# Substitutions in an antibody Fv against a Geomicrobium WYL domain

The site on this WYL domain-containing protein from Geomicrobium mixes aromatic and aliphatic side chains on β-strands with several arginines and lysines. A binder has to cover the nonpolar surface while accommodating those charges and any backbone groups it buries.

Target sequence: MQTILENSCVKRQKLCMIYKSESGNFTKRVVLIQTYDDRLINAWCFKSQAYRRFLRKNILAIEPVNTYG

Starting Fv: VH: QVHLVQSGSELKKPGASVKVSCKASGYGATLKPVKWVRQAPGQGLEWMGWILAQILEPAYAQGFTGRFVFSLDTSVDTAFLEISSLKTEDTGIYYCATEEEIPVLVSEKDHDFKEVWGRGTLVTVSS VL: QSVLTQPPSASGTPGQSVNISCSGSSSNIGNNDVYWYQQLPGTAPKLLIYRNDFRQSGVPDRFSGSKSDTSASLAISGLRSEDEADYYCATDDDNSPVKLFGGGTKLTVL

Predicted complex (target, then binder):
């Protein structure tokens, strides 16, 4: 995960994320990581067209994407 | 608090160009996203698109993919909208909007969001 | 093509409750979050509701949002004269990199 986050942050690699929100909803989204630490990620969400805060503990899956989305 | 200060009103003739500025100021002022919205006189709101510091290419709504150009100058925390080959139907108020960062000390919730708008720039295109 | 339909007008008296509807399709409201904006006369739009039902900081709790299927609603309880404004729904669209606005609803408080 650390290398994937760093590549997104530095090299503008888009990521596809499965995320469980604090309200309990599961979503699939394409993101571009802006900043991150060991607890939180701030990323541009292409679906919502906004920067979103994601809790790292709530990420169920995250993978690089080959295309701009 | 982040504040967006937009440039003053513009009166132009058809065929001219205009460049509207949107400057972020206040504590922690950065233009991470900048969104642009048009409102023609007596009409509703239209999303024109957005630009990010992280992406080399801005995104434009259909209908705004030609004469409309978004740019950022992060050294002075200012976004620009340039409209070339002005038409009378370009008359309207042009708003910029951005997000205000919510510090981790204030909230760690994954749903918190705050949006800030400029007061708008009136562009009048008249022969 | 924008296809978010709002009634062009709505009205109520002080203290009353009103709902403003927003109708769309599966590719917009159905699959995506809904936002509500207030535009007071002569001012910039202000975000009231984001992600269907969250209020932005500083928005009174008499404003609430909901969605079901391909429709959304803004509810305003305890109407005040200061609520007289234009109200716009907005949503993301599966087929566009940019959000859609509804046509707007002019709310009159009598």
């Amino acid at each position: 995960m650390q290398t994937i986050l760093e590549n997104s942050c530095v090299k503008r690699q888009k990521l596809c994320m499965i995320y469980k929100s604090e309200s309990g909803n599961f979503t699939k989204r394409v993101v571009l990581i802006q900043t991150y630490d060991d607890r939180l990620i701030n990323a541009w969400c292409f679906k919502s067209q906004a920067y979103r805060r994601f809790l790292r503990k709530n990420i169920l899956a995250i993978e690089p994407v080959n295309t701009y989305g | 608090q982040v504040h967006l200060v937009q440039s003053g009103s513009e009166l132009k003739k058809p065929g001219a160009s205009v460049k509207v500025s949107c400057k972020a100021s206040g504590y922690g002022a950065t233009l991470k996203p900048v969104k642009w919205v048009r409102q023609a006189p007596g009409q509703g709101l239209e999303w024109m698109g957005w630009i990010l510091a992280q992406i080399l290419e801005p995104a434009y709504a259909q209908g705004f993919t030609g004469r409309f150009v978004f740019s950022l100058d992060t050294s002075v925390d200012t976004a620009f909208l340039e409209i070339s080959s002005l038409k009378t139907e370009d008359t309207g108020i042009y708003y910029c909007a951005t997000e205000e960062e919510i510090p981790v000390l204030v909230s760690e919730k994954d749903h918190d969001f705050k949006e800030v708008w400029g007061r708008g720039t009136l562009v009048t295109v008249s022969s | 093509q924008s296809v978010l339909t709002q009634p062009p007008s709505a009205s109520g008296t002080p203290g009353q409750s009103v709902n403003i509807s927003c109708s769309g399709s599966s590719s917009n409201i159905g699959n995506n979050d809904v936002y509500w904006y207030q535009q007071l006369p002569g001012t910039a739009p202000k975000l009231l509701i984001y992600r269907n039902d969250f209020r932005q900081s500083g928005v009174p709790d008499r404003f609430s949002g909901s969605k079901s299927d391909t429709s959304a609603s803004l509810a305003i309880s305890g109407l005040r004269s200061e609520d007289e404004a234009d109200y716009y729904c907005a949503t993301d669209d599966d087929n566009s990199p940019v959000k859609l606005f509804g046509g707007g609803t002019k709310l009159t408080v009598l």

All structures were computed, and every binding outcome is a prediction from a modelled interface, not a measurement. Numbering runs sequentially along each chain. Binder residues carry VH or VL, and all others belong to the target. Each variant was built on the working design, the best up to that point, and compared with it.

## VL D92→F

The VL D92→F variant was predicted to be a worse binder than the working design. The CDR-L3 aspartate had rested against S48, and with phenylalanine the complex could not be modelled reliably. A large ring may suit this polar loop poorly.

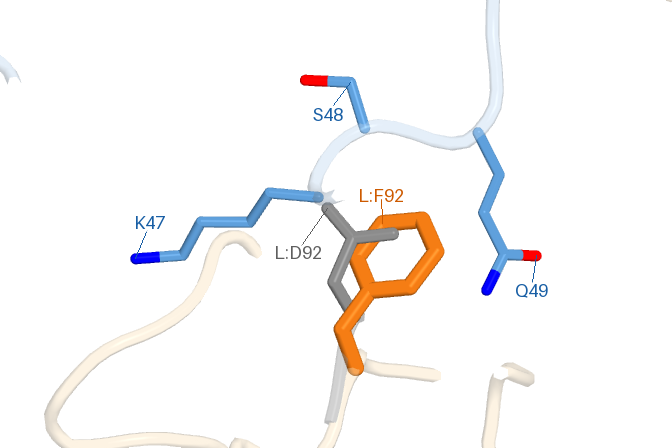
VL D92→F near target K47, S48 and Q49, with the old side chain gray, the new one orange and target residues blue. In every panel, a dashed line is a polar contact in that particular model; the text follows the consensus of the predictions, so the two can differ.

## VH K32→R + VH D110→E + VH F113→Y + VL R51→Y

These substitutions left predicted binding about the same and were not kept. VH D110 had hydrogen-bonded to Y19, E22 and R52, whereas glutamate found no lasting partner, and VH Y113 only grazed A50. VH R32 still lay against Y51, and VL Y51 kept contact with R52 without the old arginine's like charge. Losses and relieved repulsion may have cancelled.

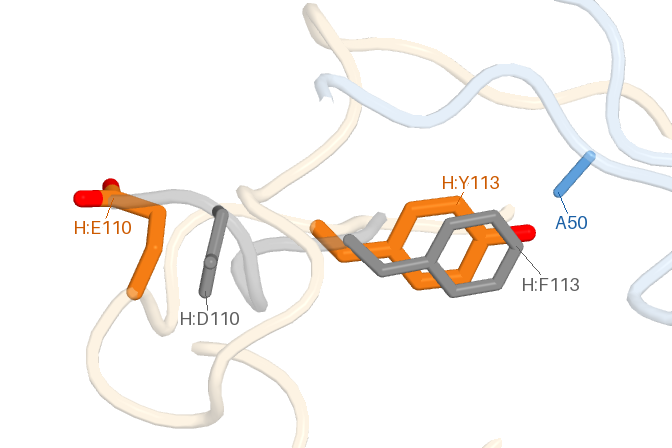
VH D110→E and VH F113→Y with target A50, the old binder overlaid on the new pose.

## VH L52→I

Binding was modelled for VH L52→I, which hurt it badly. The CDR-H2 leucine had nestled against W44 and Y51, and its isomer gave no dependable pose. Branching nearer the backbone probably fitted these rings poorly.

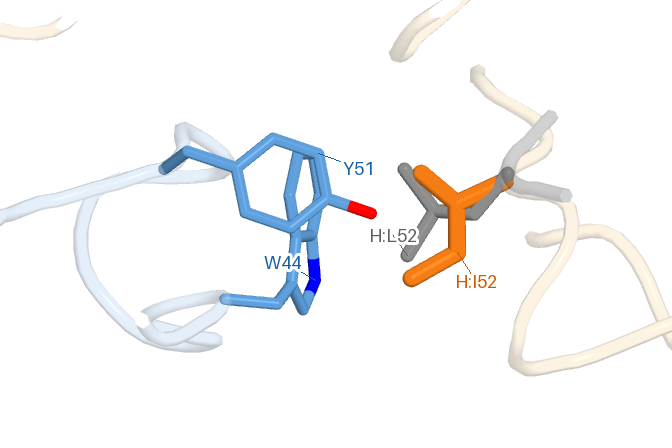
VH L52→I beside target W44 and Y51.

## VH P33→F + VH E99→F + VH D110→P + VL Y35→L

This variant's predicted affinity was lower than the working design's. Both phenylalanines met W44 and Q49, but the hydrogen bond from VH E99 to the Y51 backbone disappeared, as did those of VH D110. VL L35 lost the tyrosine's faint contact with S48. The pose shifted, adding a salt bridge from VH E101 to R52 but separating VH W50 from W44. No single substitution could be blamed.

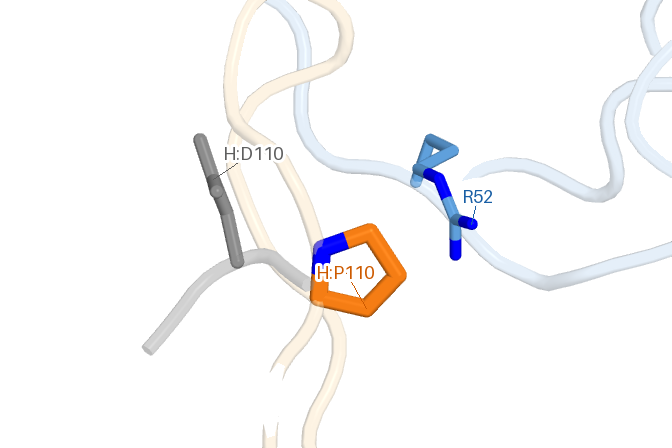
VH D110→P near target R52, the old binder overlaid on the new pose.

## VH Q54→R

The predicted outcome of VH Q54→R was a large loss of binding. The CDR-H2 glutamine had hydrogen-bonded to Y51 and the I33 backbone while lying against L32 and Q34. Arginine yielded no trustworthy complex, perhaps because it was too long and brought positive charge near R12.

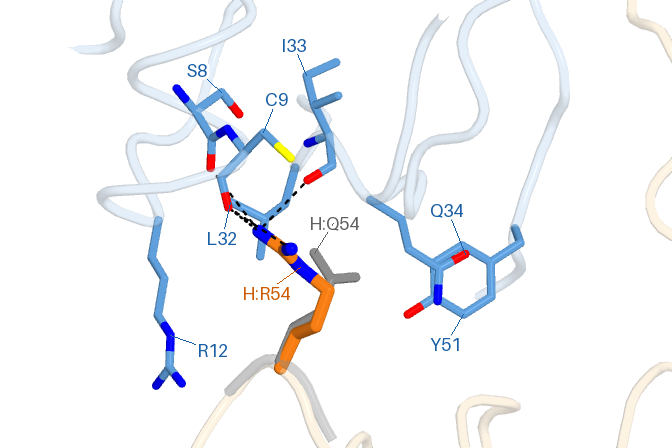
VH Q54→R among target residues including R12, L32, I33, Q34 and Y51.

## VH L56→F

The VH L56→F variant was expected to bind far worse than the working design. Leucine had leaned on R12. Aromatic rings can stack with arginine, but no reliable pose emerged here, so the contacts offered no explanation.

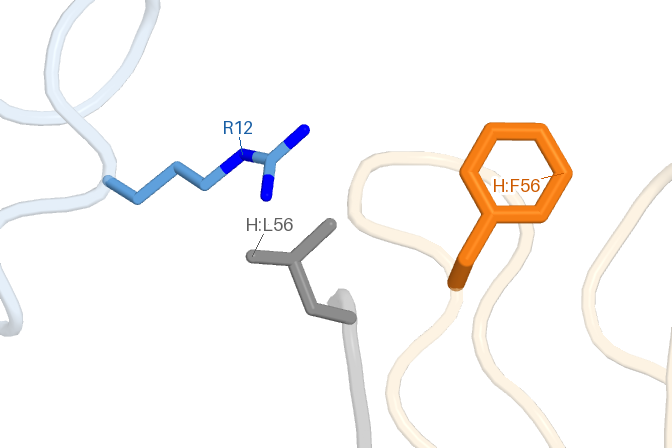
VH L56→F near target R12, the variant overlaid on the earlier pose.

## VH E99→Q

In this binder, VH E99→Q boosted predicted binding and entered the working design. Like glutamate, the CDR-H3 glutamine touched Y51 and hydrogen-bonded to its backbone, though the A50 contact lapsed. A neutral amide probably cost less to bury than a carboxylate with no salt bridge to the target.

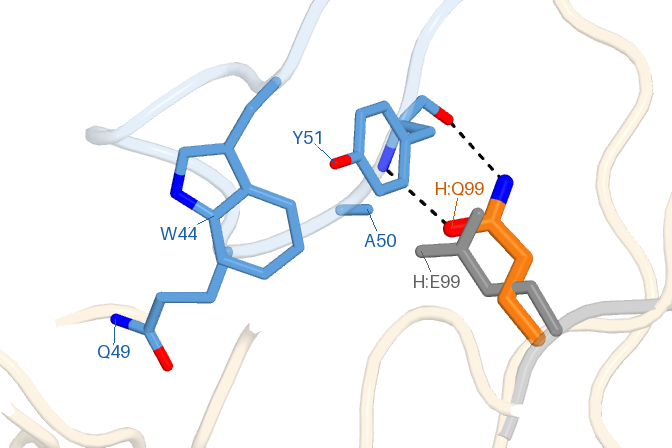
VH E99→Q beside target W44, Q49, A50 and Y51.

## VH L52→V + VH I55→E + VH I102→Q + VH D110→S

Binding was computed for this combination, which weakened it severely and left the pose uncertain. VH L52 and VH I55 had covered the nonpolar patch of L32, W44, F46 and Y51, while VH I102 and VH D110 had hydrogen-bonded to R53 and to Y19 and E22, respectively. Shrinking the leucine and adding charge at that patch were plausible causes, but neither was isolated.

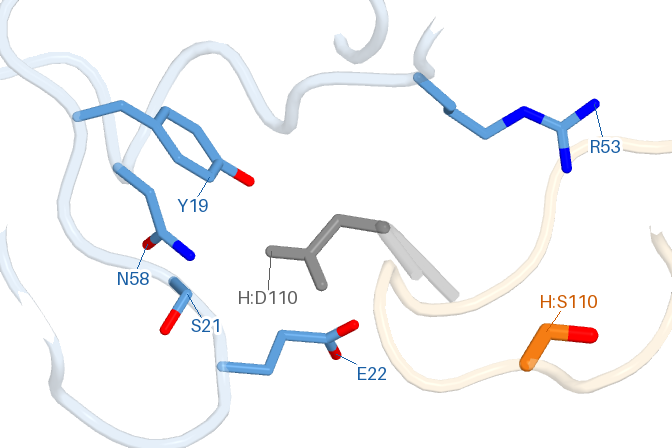
VH D110→S near target Y19, E22 and R53, the variant overlaid on the earlier pose.

## VL N31→A

The predicted affinity of VL N31→A was about the same, and asparagine stayed. This CDR-L1 position bonded to K47 through its backbone, which alanine did equally. Elsewhere, VL D94 gained a salt bridge to K47 and VH I55 lost touch with L32.

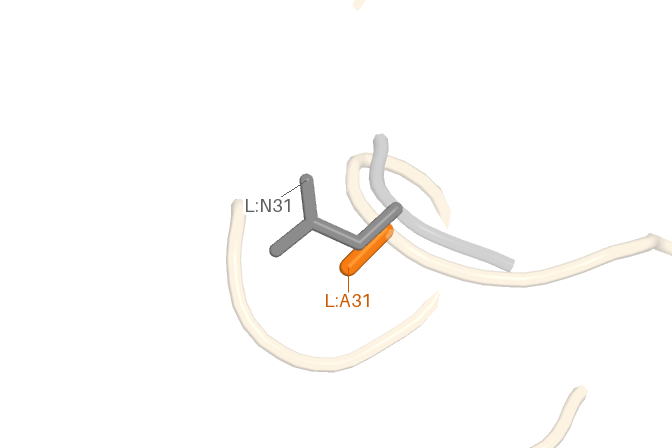
VL N31→A, with no target residue close enough to draw.

## VH S107→N

The modelled result of VH S107→N was a loss of binding. Serine's backbone had hydrogen-bonded to R53, whereas asparagine lay against E22 instead. The salt bridge from VH E108 to R39 and the bond from VH D110 to Y19 also went, suggesting that the larger residue had rearranged CDR-H3.

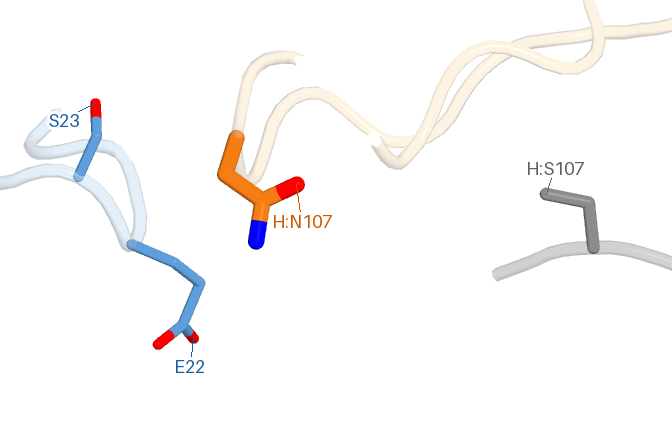
VH S107→N near target E22 and S23, the old binder overlaid on the new pose.

## VH K32→L + VH P33→H + VH V34→A + VH V104→D

This variant was a better predicted binder and became the working design. In CDR-H1, VH L32 and VH H33 preserved contacts with Y51 and W44, respectively, and VH A34 stayed off the target. VH D104 exchanged valine's contact with L40 for a backbone hydrogen bond to N42. VH W50 reached F46, VH I55 reached R12 and VH L105 reached T35, while VH I102 released R53 and VH D110 left Y19. The gain could be credited only to the whole set.

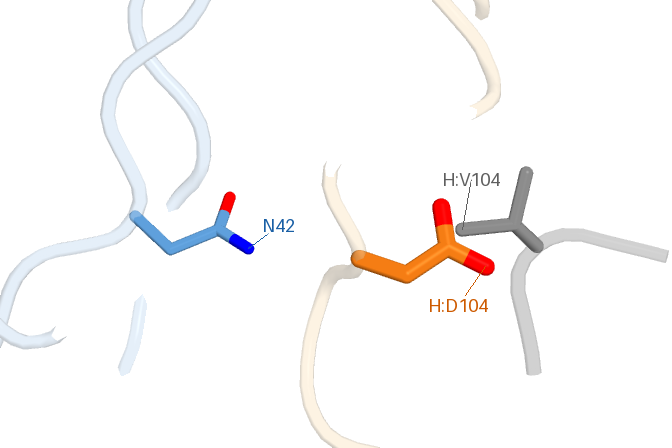
VH V104→D beside target N42, the old binder overlaid on the new pose.

## VH V106→T

In the model, VH V106→T did not appreciably alter binding and was set aside. Valine had only brushed L40 and threonine made no persistent contact, so little seemed to depend on this side chain.

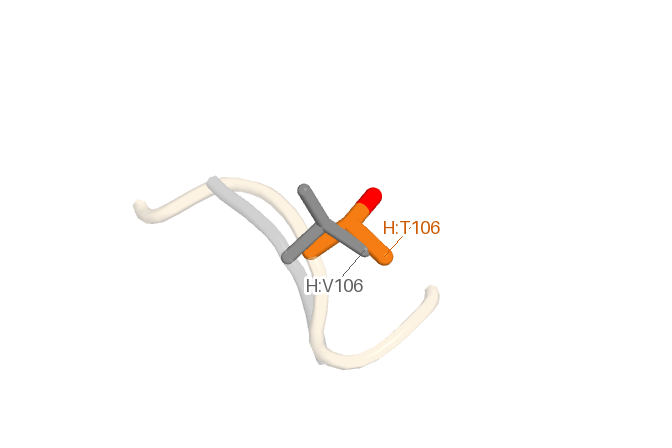
VH V106→T, with no target residue close enough to draw.

## VH P58→T

Binding was evaluated for VH P58→T, which helped it in the prediction and was carried forward. Neither residue made steady contact with the target, so contacts did not explain the gain. Removing proline's constraint may have let CDR-H2 settle differently.

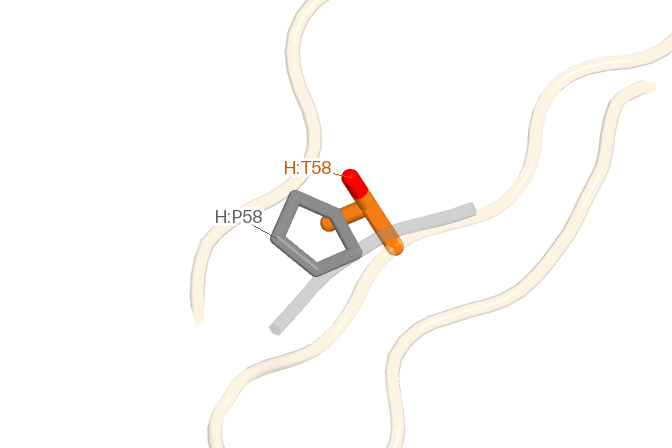
VH P58→T, with no target residue close enough to draw.

## VH E108→R

The computed affinity of VH E108→R roughly matched the working design's, so glutamate remained. It had paired with R39 and touched L40 and L55, whereas arginine just skimmed L55. Salt bridges from VH D104 to R53 and VH D110 to R52 also vanished. New packing of VH I102 against R53 and VH F113 against A50 may have compensated.

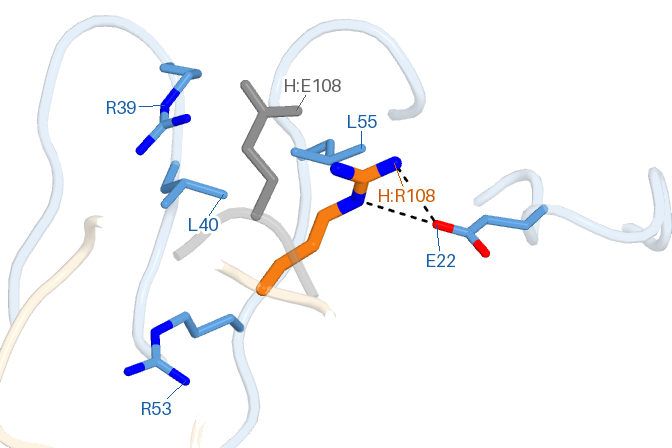
VH E108→R among target E22, R39, L40, R53 and L55.

## VH W50→L

The expected effect of VH W50→L was weaker binding. Tryptophan had spanned W44, F46 and Q49, but leucine missed F46. Although VH L52 picked up that contact, CDR-H3 lost hydrogen bonds to N42 and R53. The broad indole probably helped seat the Fv.

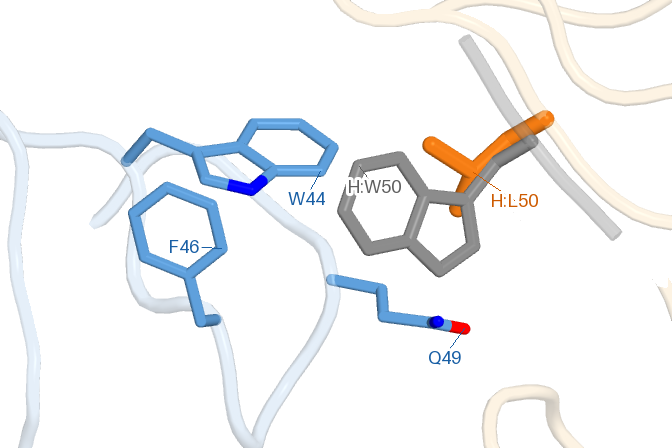
VH W50→L beside target W44, F46 and Q49.

## VH D104→N

The VH D104→N variant was predicted to bind about as well as the working design and was not adopted. Asparagine kept the backbone hydrogen bond to R53 but lost the salt bridge and the bond to N42, while VH I102 gained contact with Y51. The negative charge appeared dispensable.

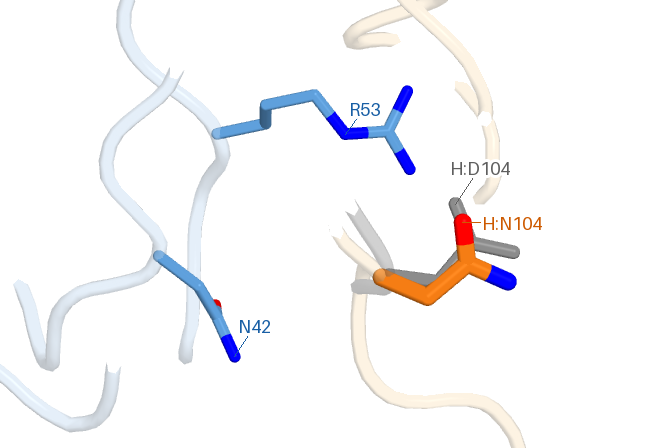
VH D104→N near target N42 and R53.

## VH Q99→T

In this binder, VH Q99→T sharply reduced predicted binding. Threonine lost both the packing against Y51 and the hydrogen bond to its backbone, and scarcely reached A50. VH D104 also lost its N42 bond and R53 salt bridge, and VH L105 left Y36. Threonine was probably too short to stand in for glutamine.

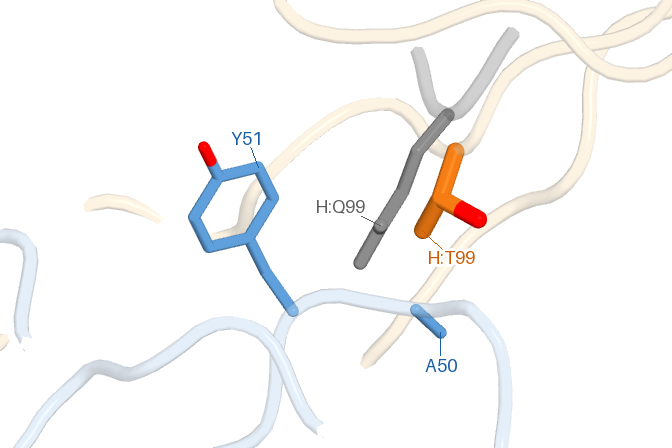
VH Q99→T beside target A50 and Y51.

## The final design

The best design carried VH K32→L + P33→H + V34→A + P58→T + E99→Q + V104→D. It was predicted to bind far better than the starting Fv, with a confidently modelled interface.

Final Fv: VH: QVHLVQSGSELKKPGASVKVSCKASGYGATLLHAKWVRQAPGQGLEWMGWILAQILETAYAQGFTGRFVFSLDTSVDTAFLEISSLKTEDTGIYYCATQEEIPDLVSEKDHDFKEVWGRGTLVTVSS VL: QSVLTQPPSASGTPGQSVNISCSGSSSNIGNNDVYWYQQLPGTAPKLLIYRNDFRQSGVPDRFSGSKSDTSASLAISGLRSEDEADYYCATDDDNSPVKLFGGGTKLTVL

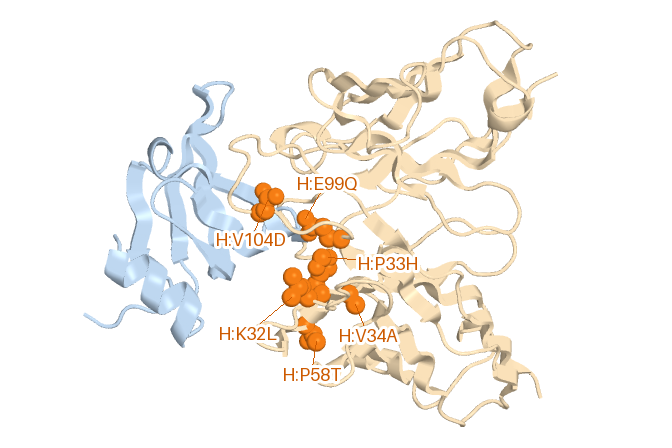
The final complex, with the target pale blue, the binder pale orange and side chains that differ from the start as orange spheres.

## What this target wants from a binder

The predictions favored close coverage of W44, F46 and Y51, with a broad aromatic at VH 50 and leucine at VH 52, flanked by VH L32 and VH H33. They favored glutamine at VH 54 and VH 99, where neutral amides reached the backbones of I33 and Y51. Leucine at VH 56 and threonine at VH 58 were also preferred, for less clear reasons.

Around this core, CDR-H3 held N42 and R53 largely through its backbone and did better with a small serine at VH 107. The light chain hydrogen-bonded to K47, S48 and Q49, with aspartate preferred to phenylalanine at VL 92. Acidic residues paired with K14, R39, R52 and R53, although the charges at VH 104 and VH 108 could be changed with little predicted effect.

The models argued against β-branching at VH 52, a short or acidic side chain at VH 99, arginine at VH 54, a smaller residue at VH 50, and added bulk at VH 56, VH 107 or VL 92.